A minibinder against the small FeS subunit of nicotinate dehydrogenase

The target was the small FeS subunit of a Spirochaetota nicotinate dehydrogenase, or possibly one domain of it: MNIEFFLNGNLQRIAITSVQRAFDVLVDQCGIKSLSEICPDSECSNCLILYDGRLVQSYILPAFLLRERHIETIENFTKSKEYGILSAEFDKEGLLSCAYCNNSLMLVAIHLIQRSLSPSWHEISDILASLHCSHIDPRAFADALSKVIQQLPIARKTP

The starting binder was a 63-residue miniprotein: MKNKILKRLEYVAKAIKLIGFKLPTEDFIEIAIDIVKEEDEDAKDYSDDEIEEAFLEIFKKLN

Backbone model:
């Protein structure tokens, strides 16, 4: 099956099978490096992507569902001022202590900021609860995110 | 409809629900039809409308 999709703003034309996962395609065929580190055993919560603006675990997503979608990985954001501010504040607060979780945590933060300049505690708590990483303190994350938002340019509305 | 085709349609429907969509879009319906037609030889015995109807029924029954 041949599919087309946008990856970090770039058109991809890729041959896939129905048994391939989005993770496999993005790592092996598209060369996405941020997804290459996987948790050893079970479901890997550390392989988050943005699927048409939704947080999705790329290892549970069949590759055929990429067809005609806009896919974003952390690589799309690493040069932005927002990423620099997030990275500095999160590192200062000790939130980036797990190599397996760091990129997904940063993508969660970016996702929340893109949706609202004042994410609710409920949203933050629900998203973090879905991550398979026991090292994340939801209150520390929320406090750090609030500090980051105060440093962002005013009137950052959508995209 | 052949049980193998129904299982493949269920696989597609489950994947869509797992990523957070409550209703299938036209794009997802087209994907379901294309996969079945490409990968299951018996799918030639059914129209696209018959496959779509089966897919929508499966999608509705999943929670």
């Amino acid at each position: 099956m041949n599919i087309e999709f946008f990856l970090n703003g770039n058109l991809q034309r890729i041959a896939i099978t129905s048994v391939q996962r989005a993770f496999d395609v993005l790592v092996d065929q598209c060369g996405i490096k941020s997804l290459s580190e996987i948790c050893p055993d079970s479901e890997c919560s550390n392989c988050l992507i943005l699927y048409d603006g939704r947080l999705v675990q790329s290892y549970i997503l069949p590759a055929f569902l990429l067809r005609e979608r806009h896919i974003e990985t952390i690589e799309n954001f690493t040069k932005s001022k927002e990423y620099g501010i997030l990275s500095a504040e999160f590192d200062k607060e000790g939130l980036l202590s797990c190599a397996y979780c760091n990129n997904s945590l940063m993508l969660v933060a970016i996702h929340l900021i893109q949706r609202s300049l004042s994410p609710s505690w409920h949203e933050i708590s629900d998203i973090l609860a879905s991550l398979h990483c026991s090292h994340i303190d939801p209150r520390a994350f929320a406090d750090a995110l609030s500090k980051v938002i105060q440093q962002l340019p005013i009137a950052r509305k959508t995209p | 409809m052949k049980n193998k085709i129904l299982k493949r349609l269920e696989y597609v429907a489950k994947a869509i629900k797992l990523i957070g969509f409550k209703l299938p879009t036209e794009d997802f319906i087209e994907i379901a039809i294309d996969i079945v037609k490409e990968e299951d030889e018996d799918a030639k015995d059914y129209s696209d409308d018959e496959i779509e109807e089966a897919f929508l029924e499966i999608f509705k029954k999943l929670n």

Every structure and binding effect described here was computed, and none was measured.

The site was a hydrophobic patch formed by the target's Tyr51, Val56, Ile60, Leu61, Pro62, Phe64 and Leu65, bordered by Met1, Ser18, Arg54, Arg67 and Arg69. The binder covered it with two helices and their connecting loop. The first helix offered mostly nonpolar side chains, while the second mixed these with acids, its Asp27 and Asp34 pairing with the target's Arg69 and Arg67. Each trial was compared with the parent, the best design at that point. Mutated residues are always the binder's.

Trial 1. Glu30→Phe replaced a second-helix residue that only grazed the target's Arg67. The predicted verdict was an impaired binder. The phenylalanine found no lasting partner, so the mutation probably traded a useful charge near the arginine for an exposed ring.

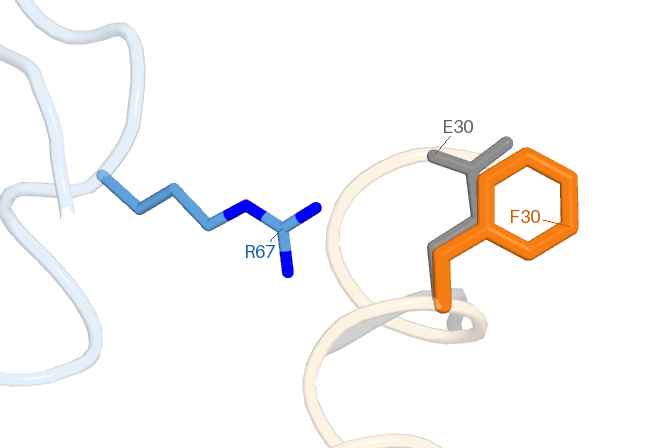
Glu30→Phe near Arg67, with the old side chain in gray, the new one in orange and target residues in blue. Here and below, any dashes link polar atoms that lie close in one sampled model; the text counts only contacts that most of the models share.

Trial 2. Glu39→Lys changed a residue that lay against the target's Ser18 and hydrogen-bonded to both its side chain and its backbone. The mutation was predicted to reduce affinity sharply. The variant could not be placed reliably, plausibly because lysine cannot accept hydrogen bonds as a carboxylate does.

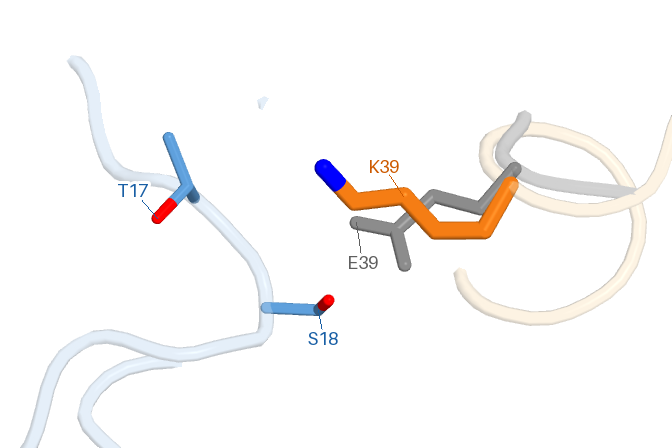
Glu39→Lys by the target's Thr17 and Ser18, with the variant overlaid on the parent's pose.

Trial 3. Phe28→Trp enlarged a second-helix ring that rested on the target's Leu65 and Arg69. Introduced into the parent, it produced a predicted loss in binding. Trp28 held no persistent contact, and the binder's Ile19 left Tyr51 and Val56 for Leu65. The indole apparently fitted poorly and shifted its neighbours.

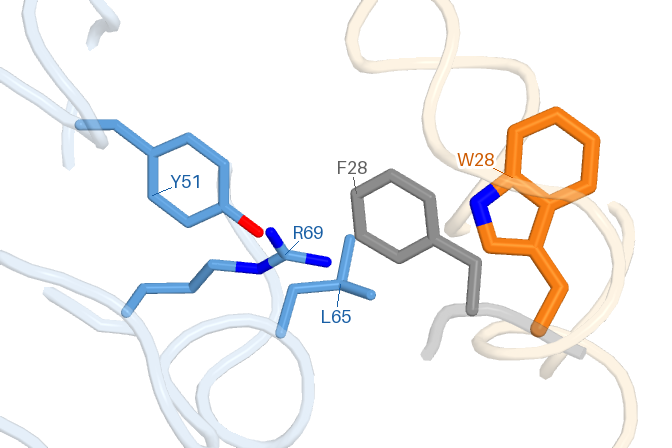
Phe28→Trp with the target's Tyr51, Leu65 and Arg69.

Trial 4. Ile19→Met altered the end of the first helix, where isoleucine touched the target's Tyr51, Val56 and Leu61. The predicted effect was stronger binding, and the variant became the parent. Met19 gave up Tyr51 but kept Val56 and Leu61, reached Pro62 and Leu65, and made a backbone hydrogen bond to Arg54. The binder's Tyr11 also gained a hydrogen bond to the Ser18 backbone, though some first-helix packing was lost. A longer, flexible side chain probably followed the hydrophobic surface better.

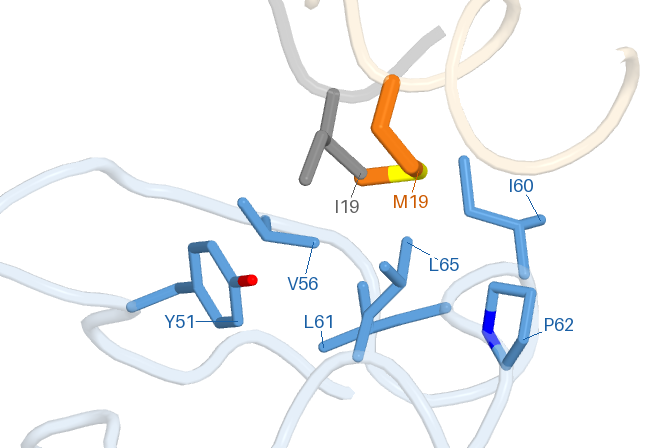
Ile19→Met among the target's Tyr51, Val56, Ile60, Leu61, Pro62 and Leu65.

Trial 5. Ile31→Asp put a charge where isoleucine lay against the target's Phe64 and Arg67. The swap was expected to leave a weaker binder. Asp31 touched Leu65 and formed salt bridges with Arg67 and Arg69, but lost Phe64, while the binder's Tyr11 came away from Ser18. The ion pairs seemingly could not repay the lost packing and the cost of drawing a carboxylate out of water.

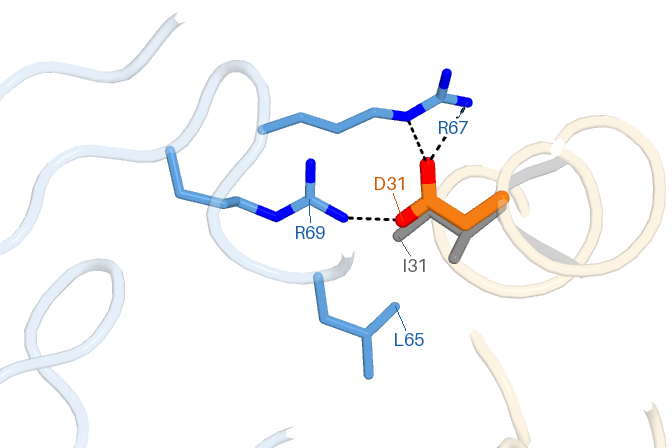
Ile31→Asp with the target's Leu65, Arg67 and Arg69, the parent overlaid on the new pose.

Trial 6. Ala15→Val added bulk to a first-helix residue that brushed the target's Pro62, Phe64 and Leu65. The computed verdict was a badly impaired binder. Val15 settled against Pro62 and Phe64, while the binder's Phe21 lost Tyr51. These contacts hardly explained so large a drop, though β-branching may have been awkward in this helix.

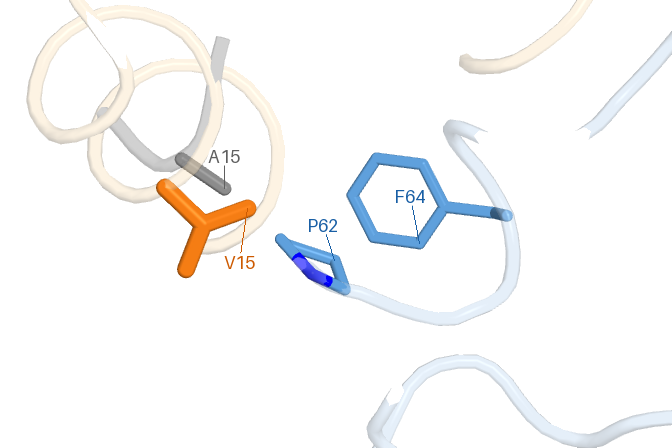
Ala15→Val beside the target's Pro62 and Phe64.

Trial 7. Glu39→Leu substituted a nonpolar side chain for the hydrogen-bonding partner of the target's Ser18. The change was predicted to be strongly affinity-reducing. No dependable binding mode emerged. Since leucine and lysine fared alike, the common cause was probably loss of the carboxylate.

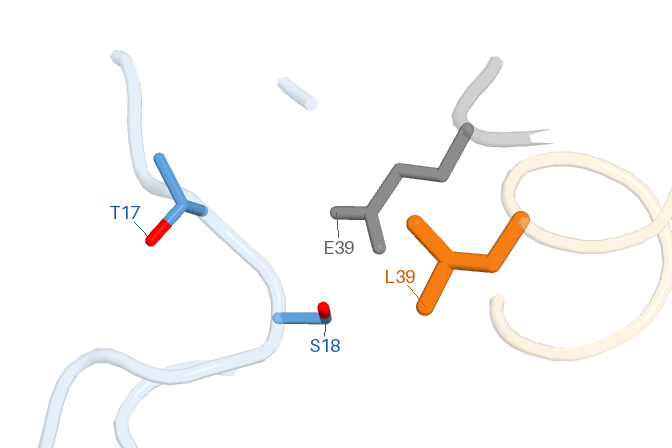
Glu39→Leu by the target's Thr17 and Ser18.

Trial 8. Arg8→Val shortened a first-helix residue that just reached the target's Ser18. In the parent, it produced a large modelled loss in binding. Val8 made no stable contact, and the binder's Tyr11 and Ile35 both lost their packing against Ser18, despite gains elsewhere. Arginine may have helped organize this edge indirectly, or valine may have weakened the helix.

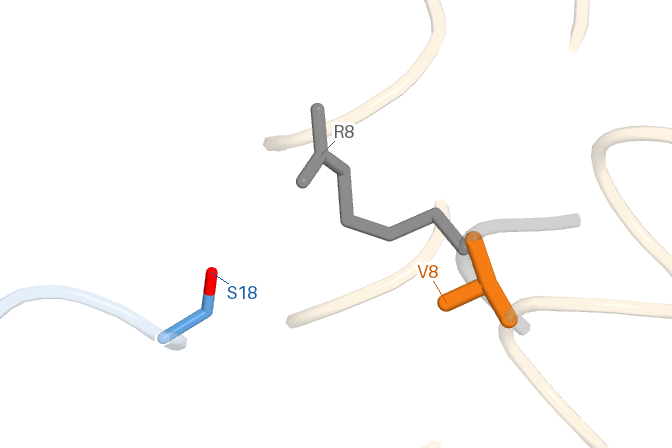
Arg8→Val near the target's Ser18.

Trial 9. Val12→Thr and Glu30→Val came together; the valine had rested on the target's Phe64, and the glutamate had skimmed Arg67. The computed effect was much weaker binding. The binder's placement became uncertain. A hydroxyl against Phe64 or the missing charge could have been responsible, but neither mutation was tested alone.

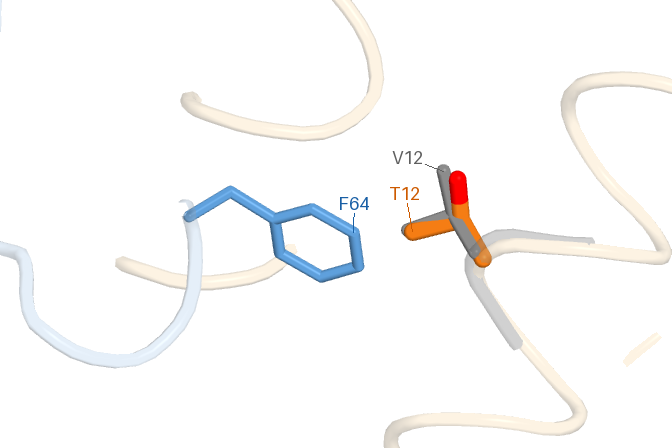
Val12→Thr beside the target's Phe64, with the variant overlaid on the parent's pose.

Trial 10. Val12→Tyr put a large ring in place of the compact side chain touching the target's Phe64. The swap was predicted to leave a far weaker binder. No convincing complex formed in the model, suggesting that tyrosine was too bulky or too polar for this spot.

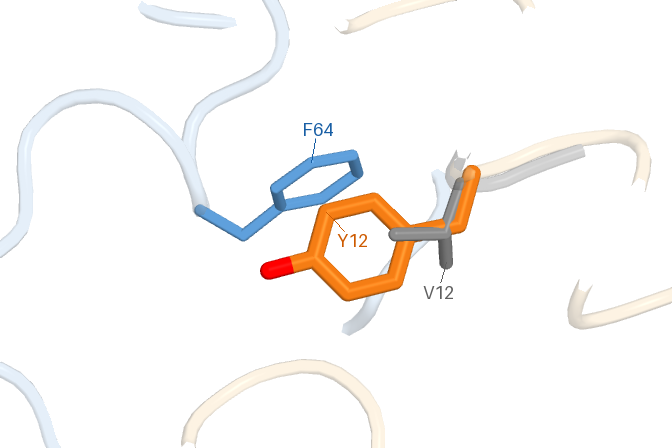
Val12→Tyr beside the target's Phe64, with the variant overlaid on the parent's pose.

Trial 11. Ala15→Trp greatly enlarged the residue lightly touching the target's Pro62, Phe64 and Leu65. The predicted verdict was a roughly equivalent binder, so the parent stayed. Trp15 lay against Ile60 and Pro62, and the binder's Tyr11 regained Phe64, without net benefit. Size alone was therefore unlikely to have been valine's problem at this position.

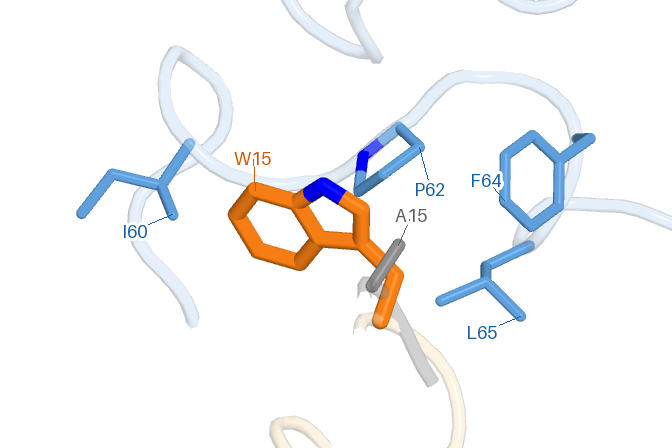
Ala15→Trp with the target's Ile60, Pro62, Phe64 and Leu65.

Trial 12. Leu18→Ala trimmed a first-helix residue that had touched the target's Ile60 at the start but had no regular partner in the parent. The mutation was computed to enhance affinity and was carried forward. Ala18 made no lasting contact either, so the contacts did not explain the gain. Removing an idle hydrophobic group while keeping a good helix former may have helped.

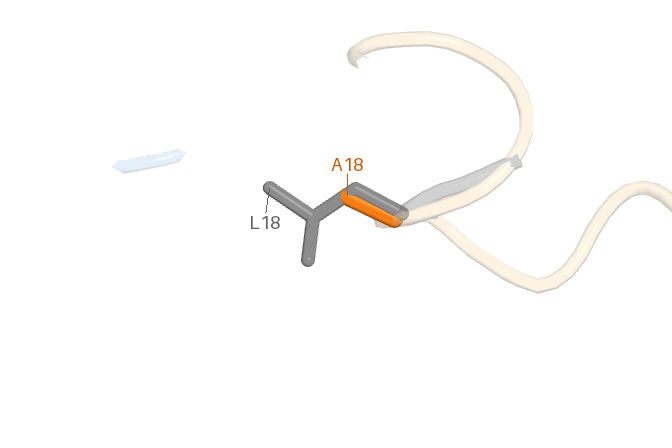
Leu18→Ala, with no target residue close enough to be drawn.

Trial 13. Phe21→Met and Ile35→Leu changed the loop residue on the target's Tyr51 and the second-helix residue touching Met1, Ser18 and Phe64. Together they produced a steep predicted loss in binding. The pose became unreliable. Both replacements were hydrophobic, so shape probably mattered, though the effect could not be assigned to either.

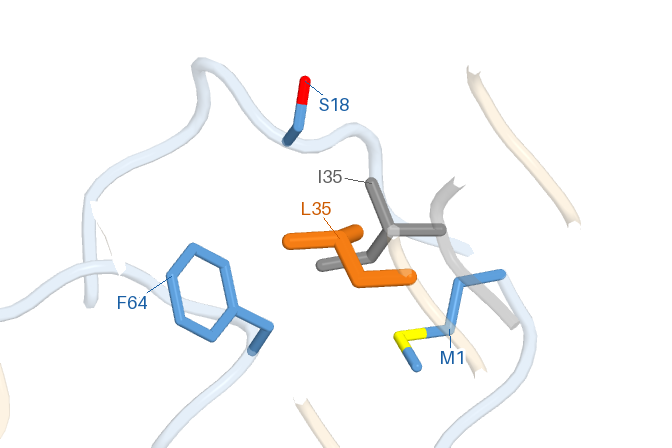
Ile35→Leu with the target's Met1, Ser18 and Phe64.

Trial 14. Ile31→Tyr was paired with Glu38→Ile. The isoleucine had touched the target's Phe64 and Arg67, while the glutamate had leaned on Met1 and hydrogen-bonded to its backbone. Binding was expected to become much weaker. The variant had no well-defined placement. Crowding by tyrosine or a poor fit of the branched Ile38 was plausible, but the two could not be separated.

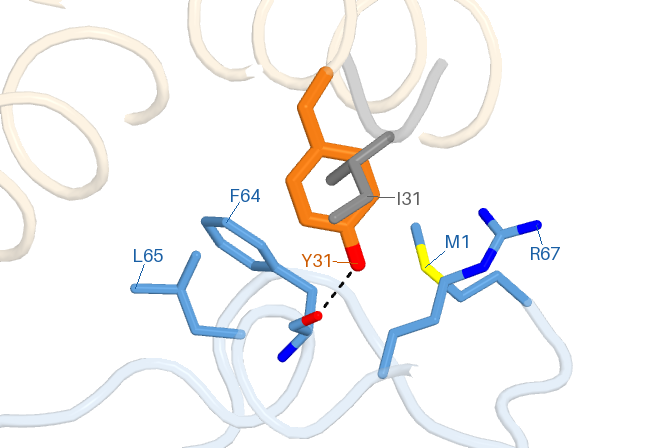
Ile31→Tyr with the target's Met1, Phe64, Leu65 and Arg67.

Trial 15. Val12→Tyr was combined with Met19→Ala. Val12 had contacted the target's Phe64, while Met19 had covered Val56, Leu61 and Leu65 and bonded through its backbone to Arg54. The swaps left a far weaker binder in the prediction. No trustworthy pose was found. Tyr12 alone had done the same, so this said little about Ala19.

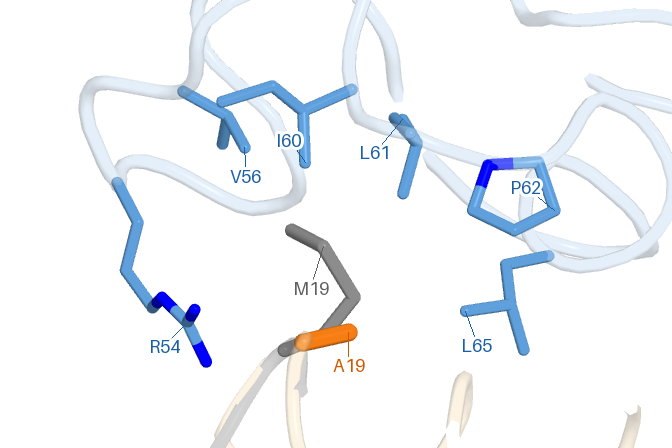
Met19→Ala with the target's Arg54, Val56, Ile60, Leu61, Pro62 and Leu65, the variant overlaid on the parent's pose.

Trial 16. Ala15→Gly and Glu38→Ala shortened residues that touched the target's Pro62 and Met1, respectively. The predicted verdict was an improved binder, and both mutations were kept. Gly15 only grazed Pro62 and Leu65, and Ala38 still touched Met1 but without the hydrogen bond. Smaller residues may have let the helices settle more comfortably, but the contacts showed no clear reason, and neither mutation could take the credit alone.

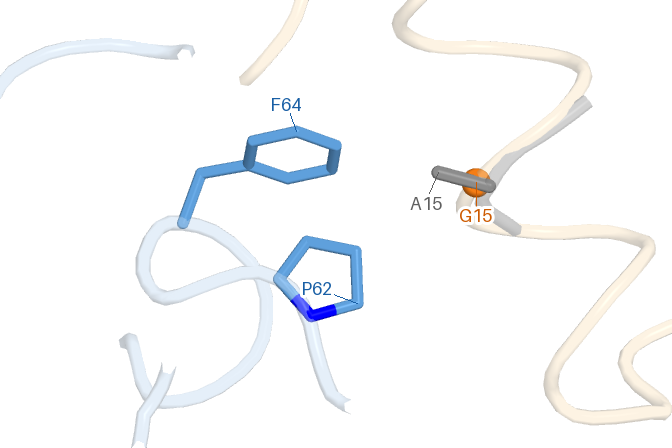
Ala15→Gly beside the target's Pro62 and Phe64.

The best design carried Ala15→Gly, Leu18→Ala, Ile19→Met and Glu38→Ala. It was predicted to bind far better than the starting design, with a confidently modelled interface.

Its sequence was: MKNKILKRLEYVAKGIKAMGFKLPTEDFIEIAIDIVKAEDEDAKDYSDDEIEEAFLEIFKKLN

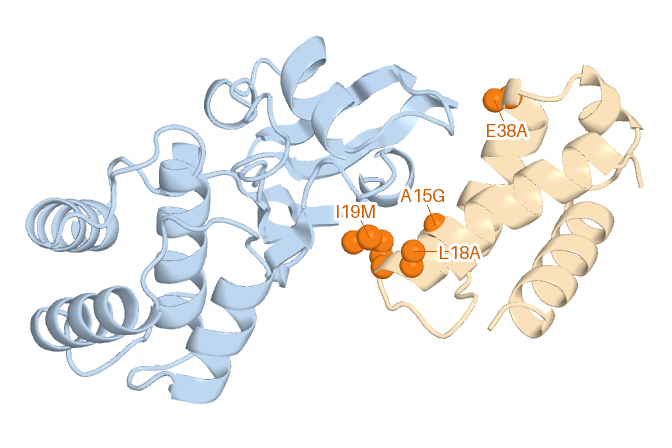
The final complex, with the target in pale blue, the binder in pale orange and the side chains that differ from the start as orange spheres.

Overall, the predictions favored closely fitted nonpolar side chains over the target's hydrophobic patch. The binder's Met19 spanned Val56, Leu61, Pro62 and Leu65, with a backbone hydrogen bond to Arg54, and Phe28 lay on Leu65. Compact Val12, Ile31 and Ile35 surrounded Phe64, and Phe21 met Tyr51, although Phe21 and Ile35 were only varied together. At the rim, the models favored a carboxylate at binder position 39 for the target's Ser18, along with keeping Arg8 and Glu30. Tyr11 against Ser18 and Val19, and Asp34 paired with Arg67, also contributed contacts but were never mutated.

Small residues suited binder position 18 and, as a pair, positions 15 and 38. The predictions argued against bulkier rings at 12 and 28, valine at 8 or 15, phenylalanine at 30, and giving up the hydrophobic side chain at 31 for salt bridges.